Changing a minibinder against a cupin domain, mutant by mutant

The target was a cupin type-2 domain-containing protein from an Acidobacteriota bacterium: MRYTSGSLWISDDERALRGVDPKSCRRRVATGHAGKEAEGTVQILTKVKAPRYTRPEGITSYLLASPRTCQAKHLTTTLVQLEPGGEQRVHNHTPEQVYFVLEGTGTMTVGTDTQEVGPGDCIFVPSEAPHGIRNQGQGVLRYFSAAAPAFDTSELLAQWPLGSESDEVG

The starting design was an 80-residue minibinder: MDPMQVKVDALEAAIAAETDPHEKIRLYFAAMGALLKSENPSRETAERLRDGFLAVAGDHEDLKRHYEGQYQLVMAKIAQ

Predicted starting complex, target first:
Amino acid sequence: MRYTSGSLWISDDERALRGVDPKSCRRRVATGHAGKEAEGTVQILTKVKAPRYTRPEGITSYLLASPRTCQAKHLTTTLVQLEPGGEQRVHNHTPEQVYFVLEGTGTMTVGTDTQEVGPGDCIFVPSEAPHGIRNQGQGVLRYFSAAAPAFDTSELLAQWPLGSESDEVG
Amino acid sequence: MDPMQVKVDALEAAIAAETDPHEKIRLYFAAMGALLKSENPSRETAERLRDGFLAVAGDHEDLKRHYEGQYQLVMAKIAQ
Repeated sequence: MRYTSGSLWISDDERALRGVDPKSCRRRVATGHAGKEAEGTVQILTKVKAPRYTRPEGITSYLLASPRTCQAKHLTTTLVQLEPGGEQRVHNHTPEQVYFVLEGTGTMTVGTDTQEVGPGDCIFVPSEAPHGIRNQGQGVLRYFSAAAPAFDTSELLAQWPLGSESDEVG
Repeated sequence: MDPMQVKVDALEAAIAAETDPHEKIRLYFAAMGALLKSENPSRETAERLRDGFLAVAGDHEDLKRHYEGQYQLVMAKIAQ
């Protein structure tokens, strides 16, 4: 076989047939061992396995990538779900944050400005700006958020108490 | 010298120079947060920040409620 399109599982093994040195293929394996600190492992953080916490005001937050969950150094990311009538009450913190709306509609406040938001909207929250979001619609409001620098240990414990991942409340 | 008190002083100066109410409100939240983290928060500073914030907050009841909560944390620390 003369075409050089390798298959996905051996995408580079066809190179040996095209004059690729056999040592080149083995070099990939050796590079993998030598570069273990370079992270050959995909870390997947999922809603099902995430620490989660539900509050009486109808908000459930799921801690995705963070210093606690995957040793992230600079980021804390969250999936948040607001039931109809639910809210994330106004709060502020040093990390800058973005919210990206995945599903539903809501009313987002940043500082003194309040706007309707919906799927595909990205909302920037400056450091220390007070912010909150309400679901005044009939369906679930779901959004992703990312904060940088990462929330410190105190903030993580306040938002996701230890043991929250072990109890789905049902 | 307490680094958080230095930050509070700088934030109060920034508030005094700022003309945009939206930015002033952000600075007020930053200043109260820094005051809470300072070694010996002063009652006079906490009261000045609260009064200044209320003067620019208008009818934003959710913001006022949250700021009052932060102010009460500072006052509780002072009372210790």

The site lay mostly on target loops, around Val90 to Asn92, Gly111 and Thr112, and Ser127 to Pro130. The binder faced it with its second helix (His22, Ile25, Arg26, Phe29, Ala30), its fourth helix (Asp62, Leu63, His66) and the loop residue His60. All structures and binding outcomes here are computational predictions, computed rather than measured. Each mutant was built on and compared with the working design, the best one up to that point.

The first mutant had aspartate in place of Phe29 and was expected to be a far weaker binder. The ring had rested against the target's Asn92 and Pro130, and the mutant could not be placed reliably on the target. A short, charged side chain was probably a poor substitute for that broad nonpolar surface.

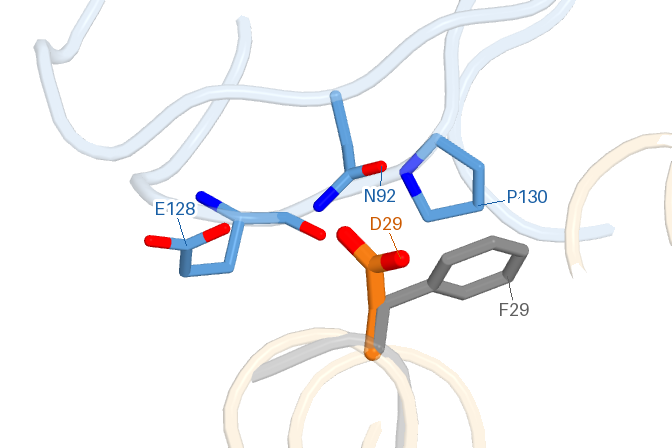
Aspartate in place of Phe29, overlaid near target Asn92, Glu128 and Pro130, with the old side chain gray, the new one orange and target residues blue. Here and below, any dashes link polar atoms that lie close in one sampled model; the text goes by what most predictions agree on, which may be fewer bonds.

Asparagine in place of His22, with glutamate in place of Arg65, was predicted to strengthen binding. Asn22 gave up histidine's packing against the target's Gly111 but still hydrogen-bonded to Thr112, including its backbone, so a small amide seemed sufficient there. Neither residue at 65 touched the target consistently. The contacts did not explain the gain, and both mutations entered the working design.

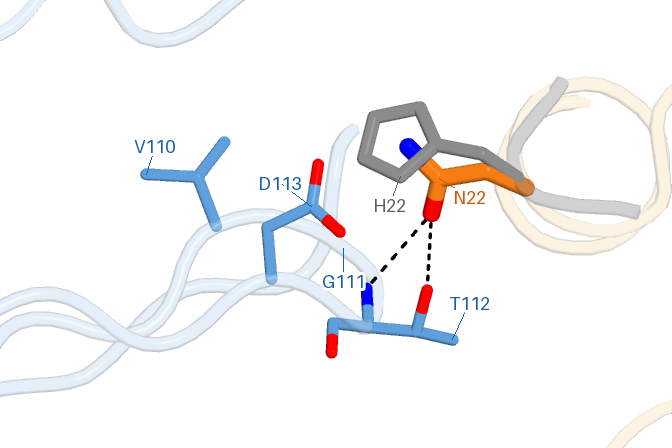
Asparagine in place of His22, beside target Gly111, Thr112 and Asp113.

With valine in place of His60, the design was inferior by the score. Histidine had leaned on the target's Thr112, which the shorter valine only grazed, suggesting that this loop position needed more reach.

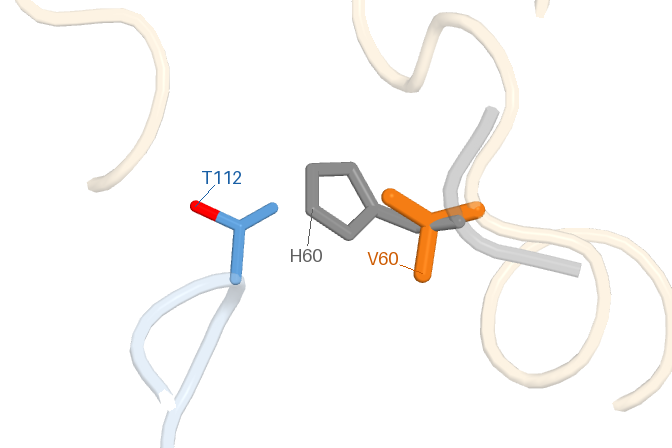
Valine in place of His60, beside target Thr112.

Lysine in place of Arg26 and phenylalanine in place of Leu63 together were predicted to weaken binding greatly. Lysine kept the charge and the contact with the target's Ala129, but lost the hydrogen bond to Ser127's backbone and the packing against Glu128. Phe63 added the target's Gly111 to leucine's partners, Val90 and Pro130, while the binder's Asn22 lost its bond to Thr112's backbone. Either mutation could have been responsible.

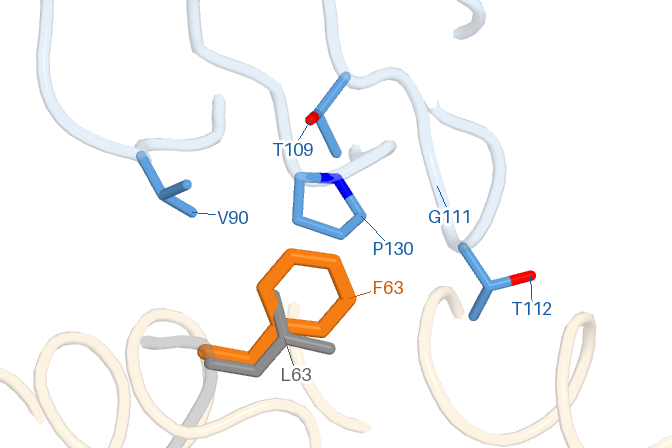
Phenylalanine in place of Leu63, overlaid near target Val90, Gly111 and Pro130.

A mutant with glutamine in place of both Asn22 and His66 scored about the same as the working design. Gln22 kept the bonds to the target's Thr112 and reached the backbone of Val110. Gln66 copied histidine, lying against the target's Val90 and His91 and bonding to Asn92. The extra contacts brought no net benefit, and neither mutation was kept.

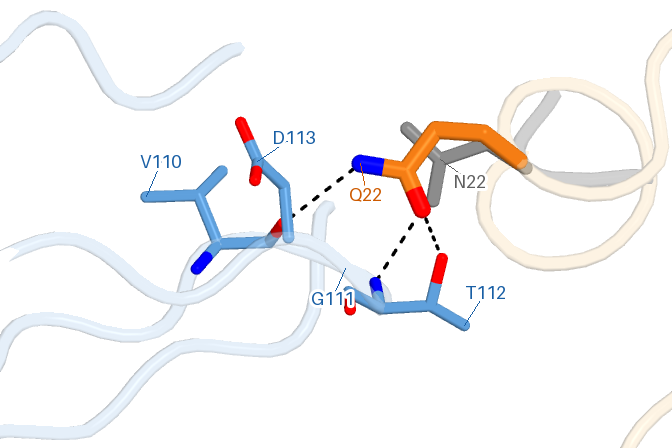
Glutamine in place of Asn22, beside target Val110, Gly111 and Thr112.

Glutamine in place of Leu63 left predicted binding essentially unchanged. It still touched the target's Pro130, but exchanged packing against Val90 for a hydrogen bond to Gly111's backbone. The trade appeared to be even, and leucine stayed.

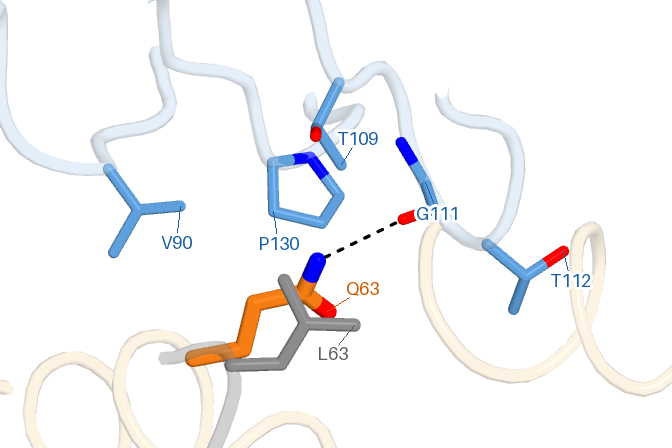
Glutamine in place of Leu63, near target Val90, Gly111 and Pro130.

Leucine in place of His66 gave what was expected to be a stronger binder. It preserved the packing against the target's Val90 and His91, and although it could not hydrogen-bond to Asn92, the binder's Gln70 now did. A nonpolar side chain may have suited Val90 better, with a neighbor meeting the polar need. Leu66 joined the working design.

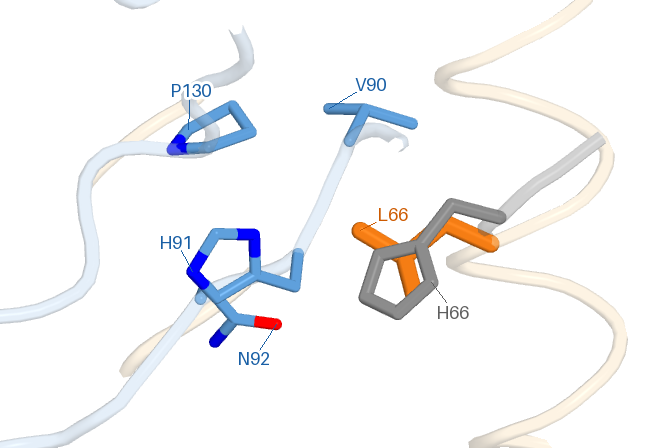
Leucine in place of His66, beside target Val90, His91 and Asn92.

Glutamine in place of Asn22, now paired with phenylalanine in place of Tyr67, made no real difference to the score. Gln22 held the bonds to the target's Thr112 and packed against it and Gly111, but lacked a bond that asparagine had by then formed with Asp113. Position 67 had no lasting target contact in either form. The working design stood.

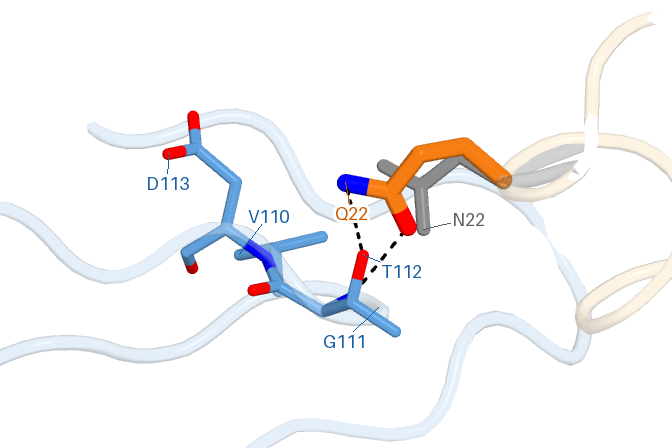
Glutamine in place of Asn22, near target Gly111, Thr112 and Asp113.

The mutant carrying arginine in place of Asn22 and valine in place of Ala30 was expected to be a weaker binder. Arginine formed a salt bridge with the target's Asp113 but abandoned the bonds to Thr112. Val30 touched the target's Glu128 as alanine had, while the binder's Arg26 lost packing against Ser127 and Glu128. The salt bridge apparently did not repay these losses, though the mutations could not be judged separately.

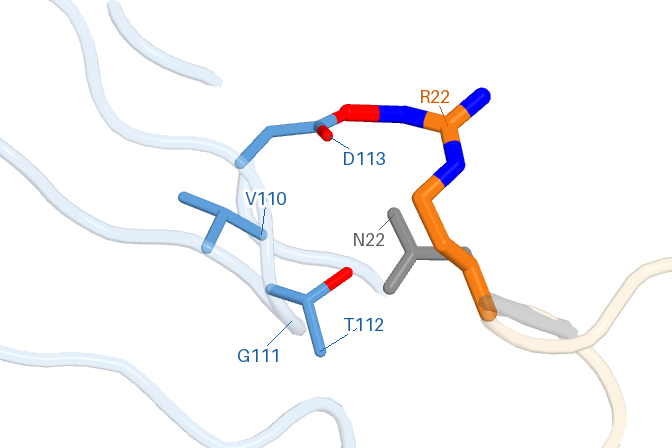
Arginine in place of Asn22, beside target Thr112 and Asp113.

Serine in place of Gly33, combined with leucine in place of Phe53, was superior by the score. Glycine had made no regular contact, whereas serine hydrogen-bonded to the target's Glu128, a natural partner for a hydroxyl. Position 53, in the binder's third helix, made no stable target contact before or after. The new bond was a plausible cause, but it was not tested alone. Both mutations were carried forward.

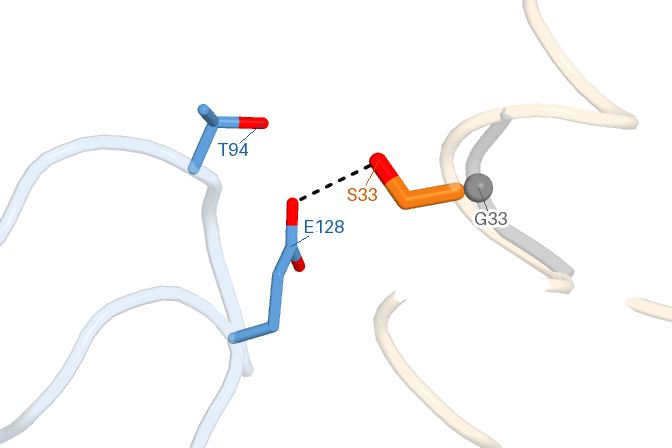
Serine in place of Gly33, near target Thr94 and Glu128.

Putting leucine in place of both Phe29 and Lys37 was predicted to weaken binding severely. Leu29 still met the target's Asn92 and Pro130, but not Glu128, which the ring also touched by this stage. Leu37 could not keep a hydrogen bond that lysine had come to make with the target's Thr94, and the binder's Ser33 let go of Glu128. Nonpolar character alone seemed unable to replace the ring's breadth and the lysine's amine.

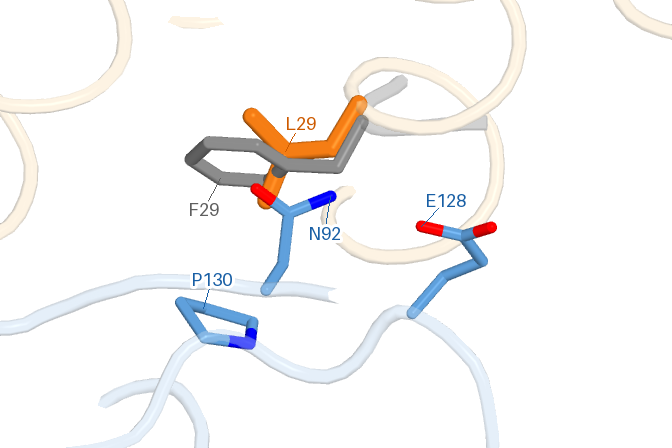
Leucine in place of Phe29, overlaid near target Asn92, Glu128 and Pro130.

Glutamine in place of Arg26 proved inferior by the score. Arginine had stretched along the target from Pro126 to Ala129, while glutamine retained only the bond to Ser127's backbone and the packing against Ala129. The binder's Ile25 also lost touch with Pro130, and Phe29 with Glu128. Since lysine had likewise covered less of this loop, arginine's length and flat guanidinium group probably mattered beyond its charge.

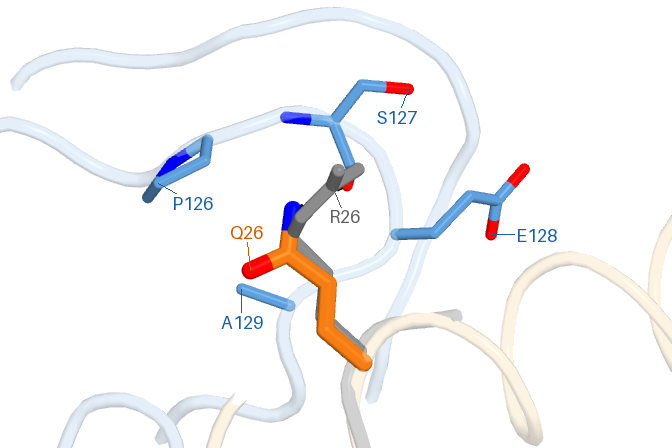
Glutamine in place of Arg26, along target Pro126, Ser127, Glu128 and Ala129.

Tyrosine in place of Asp62, with phenylalanine in place of Leu63, yielded a much weaker predicted binder. Tyr62 lay against the target's Val90 as aspartate had, but could not form aspartate's occasional salt bridge to Arg134. Phe63 touched the target's Val90, Gly111 and Thr112 as well as leucine's Pro130. Contacts alone did not explain the drop. Both mutants containing Phe63 fared badly, hinting at crowding, but neither isolated it.

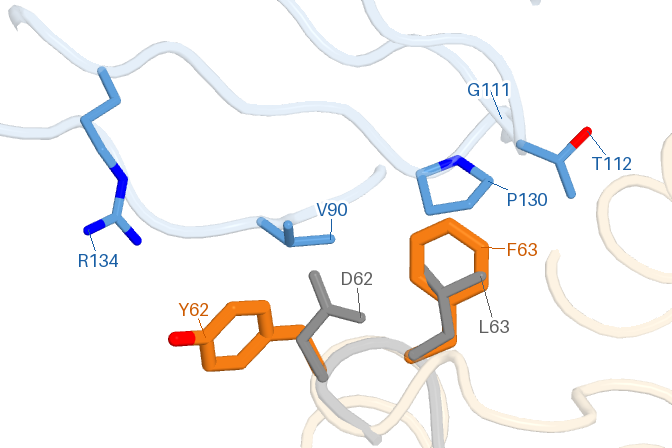
Tyrosine in place of Asp62 and phenylalanine in place of Leu63, near target Val90, Gly111, Pro130 and Arg134.

Tyrosine in place of Ala30 and alanine in place of Leu66 were jointly predicted to weaken binding. The ring found no partner beyond the target's Glu128, and Ala66 touched Val90 but fell short of His91. The binder's Phe29 and Ser33 turned from Glu128 to bond with Asn92, and Lys37 released Thr94. Adding bulk on one helix while removing it from the other may have shifted the fit.

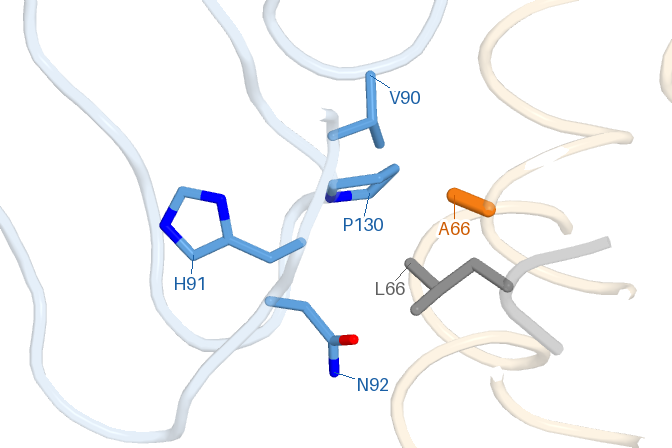
Alanine in place of Leu66, beside target Val90 and His91.

With histidine in place of Ile25 and tyrosine in place of Arg26, the mutant was far inferior by the score. Isoleucine had packed against the target's Pro130 and arginine along the preceding residues. No dependable binding arrangement emerged for the two rings, so their separate effects remained unknown.

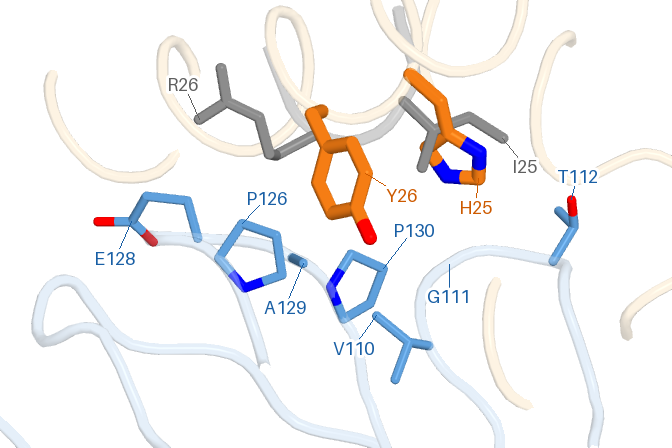
Histidine in place of Ile25 and tyrosine in place of Arg26, overlaid near target Pro126, Glu128, Ala129 and Pro130.

The best design overall carried Asn22, Ser33, Leu53, Glu65 and Leu66. It had a confidently modelled interface and was expected to be a far stronger binder than the start: MDPMQVKVDALEAAIAAETDPNEKIRLYFAAMSALLKSENPSRETAERLRDGLLAVAGDHEDLKELYEGQYQLVMAKIAQ

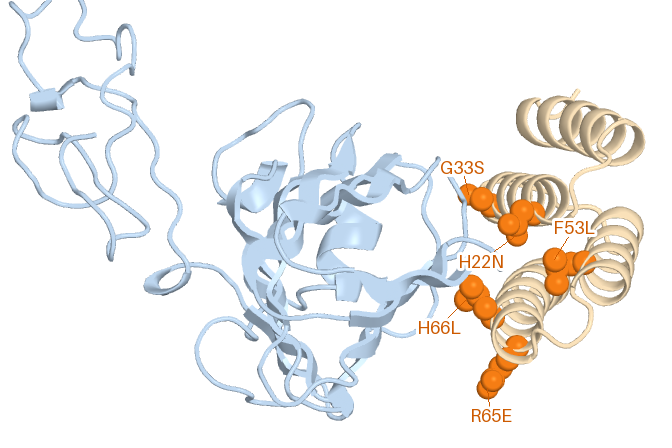
The final complex, with the target pale blue, the binder pale orange and the side chains that differ from the start as orange spheres.

For this target, the predictions favored nonpolar packing around Pro130 and Val90, bordered by hydrogen bonds. On the binder, that meant Phe29 and Ile25 against Pro130, leucine or glutamine at 63, and Leu66 against Val90 and His91, with Gln70 bonding to Asn92. Arg26 was preferred along the target's Pro126 to Ala129, and His60 against Thr112. An amide at binder position 22 suited the target's Thr112, while Ser33 and Lys37 supplied bonds to its Glu128 and Thr94.

The predictions argued against aspartate at binder position 29, against shortening His60 and against replacing Arg26. On the less certain evidence of paired mutations, they also disfavored arginine at 22, histidine at 25, leucine at 29 or 37, bulk at 30, rings at 62 or 63 and alanine at 66. Extra contacts did not by themselves improve predicted binding.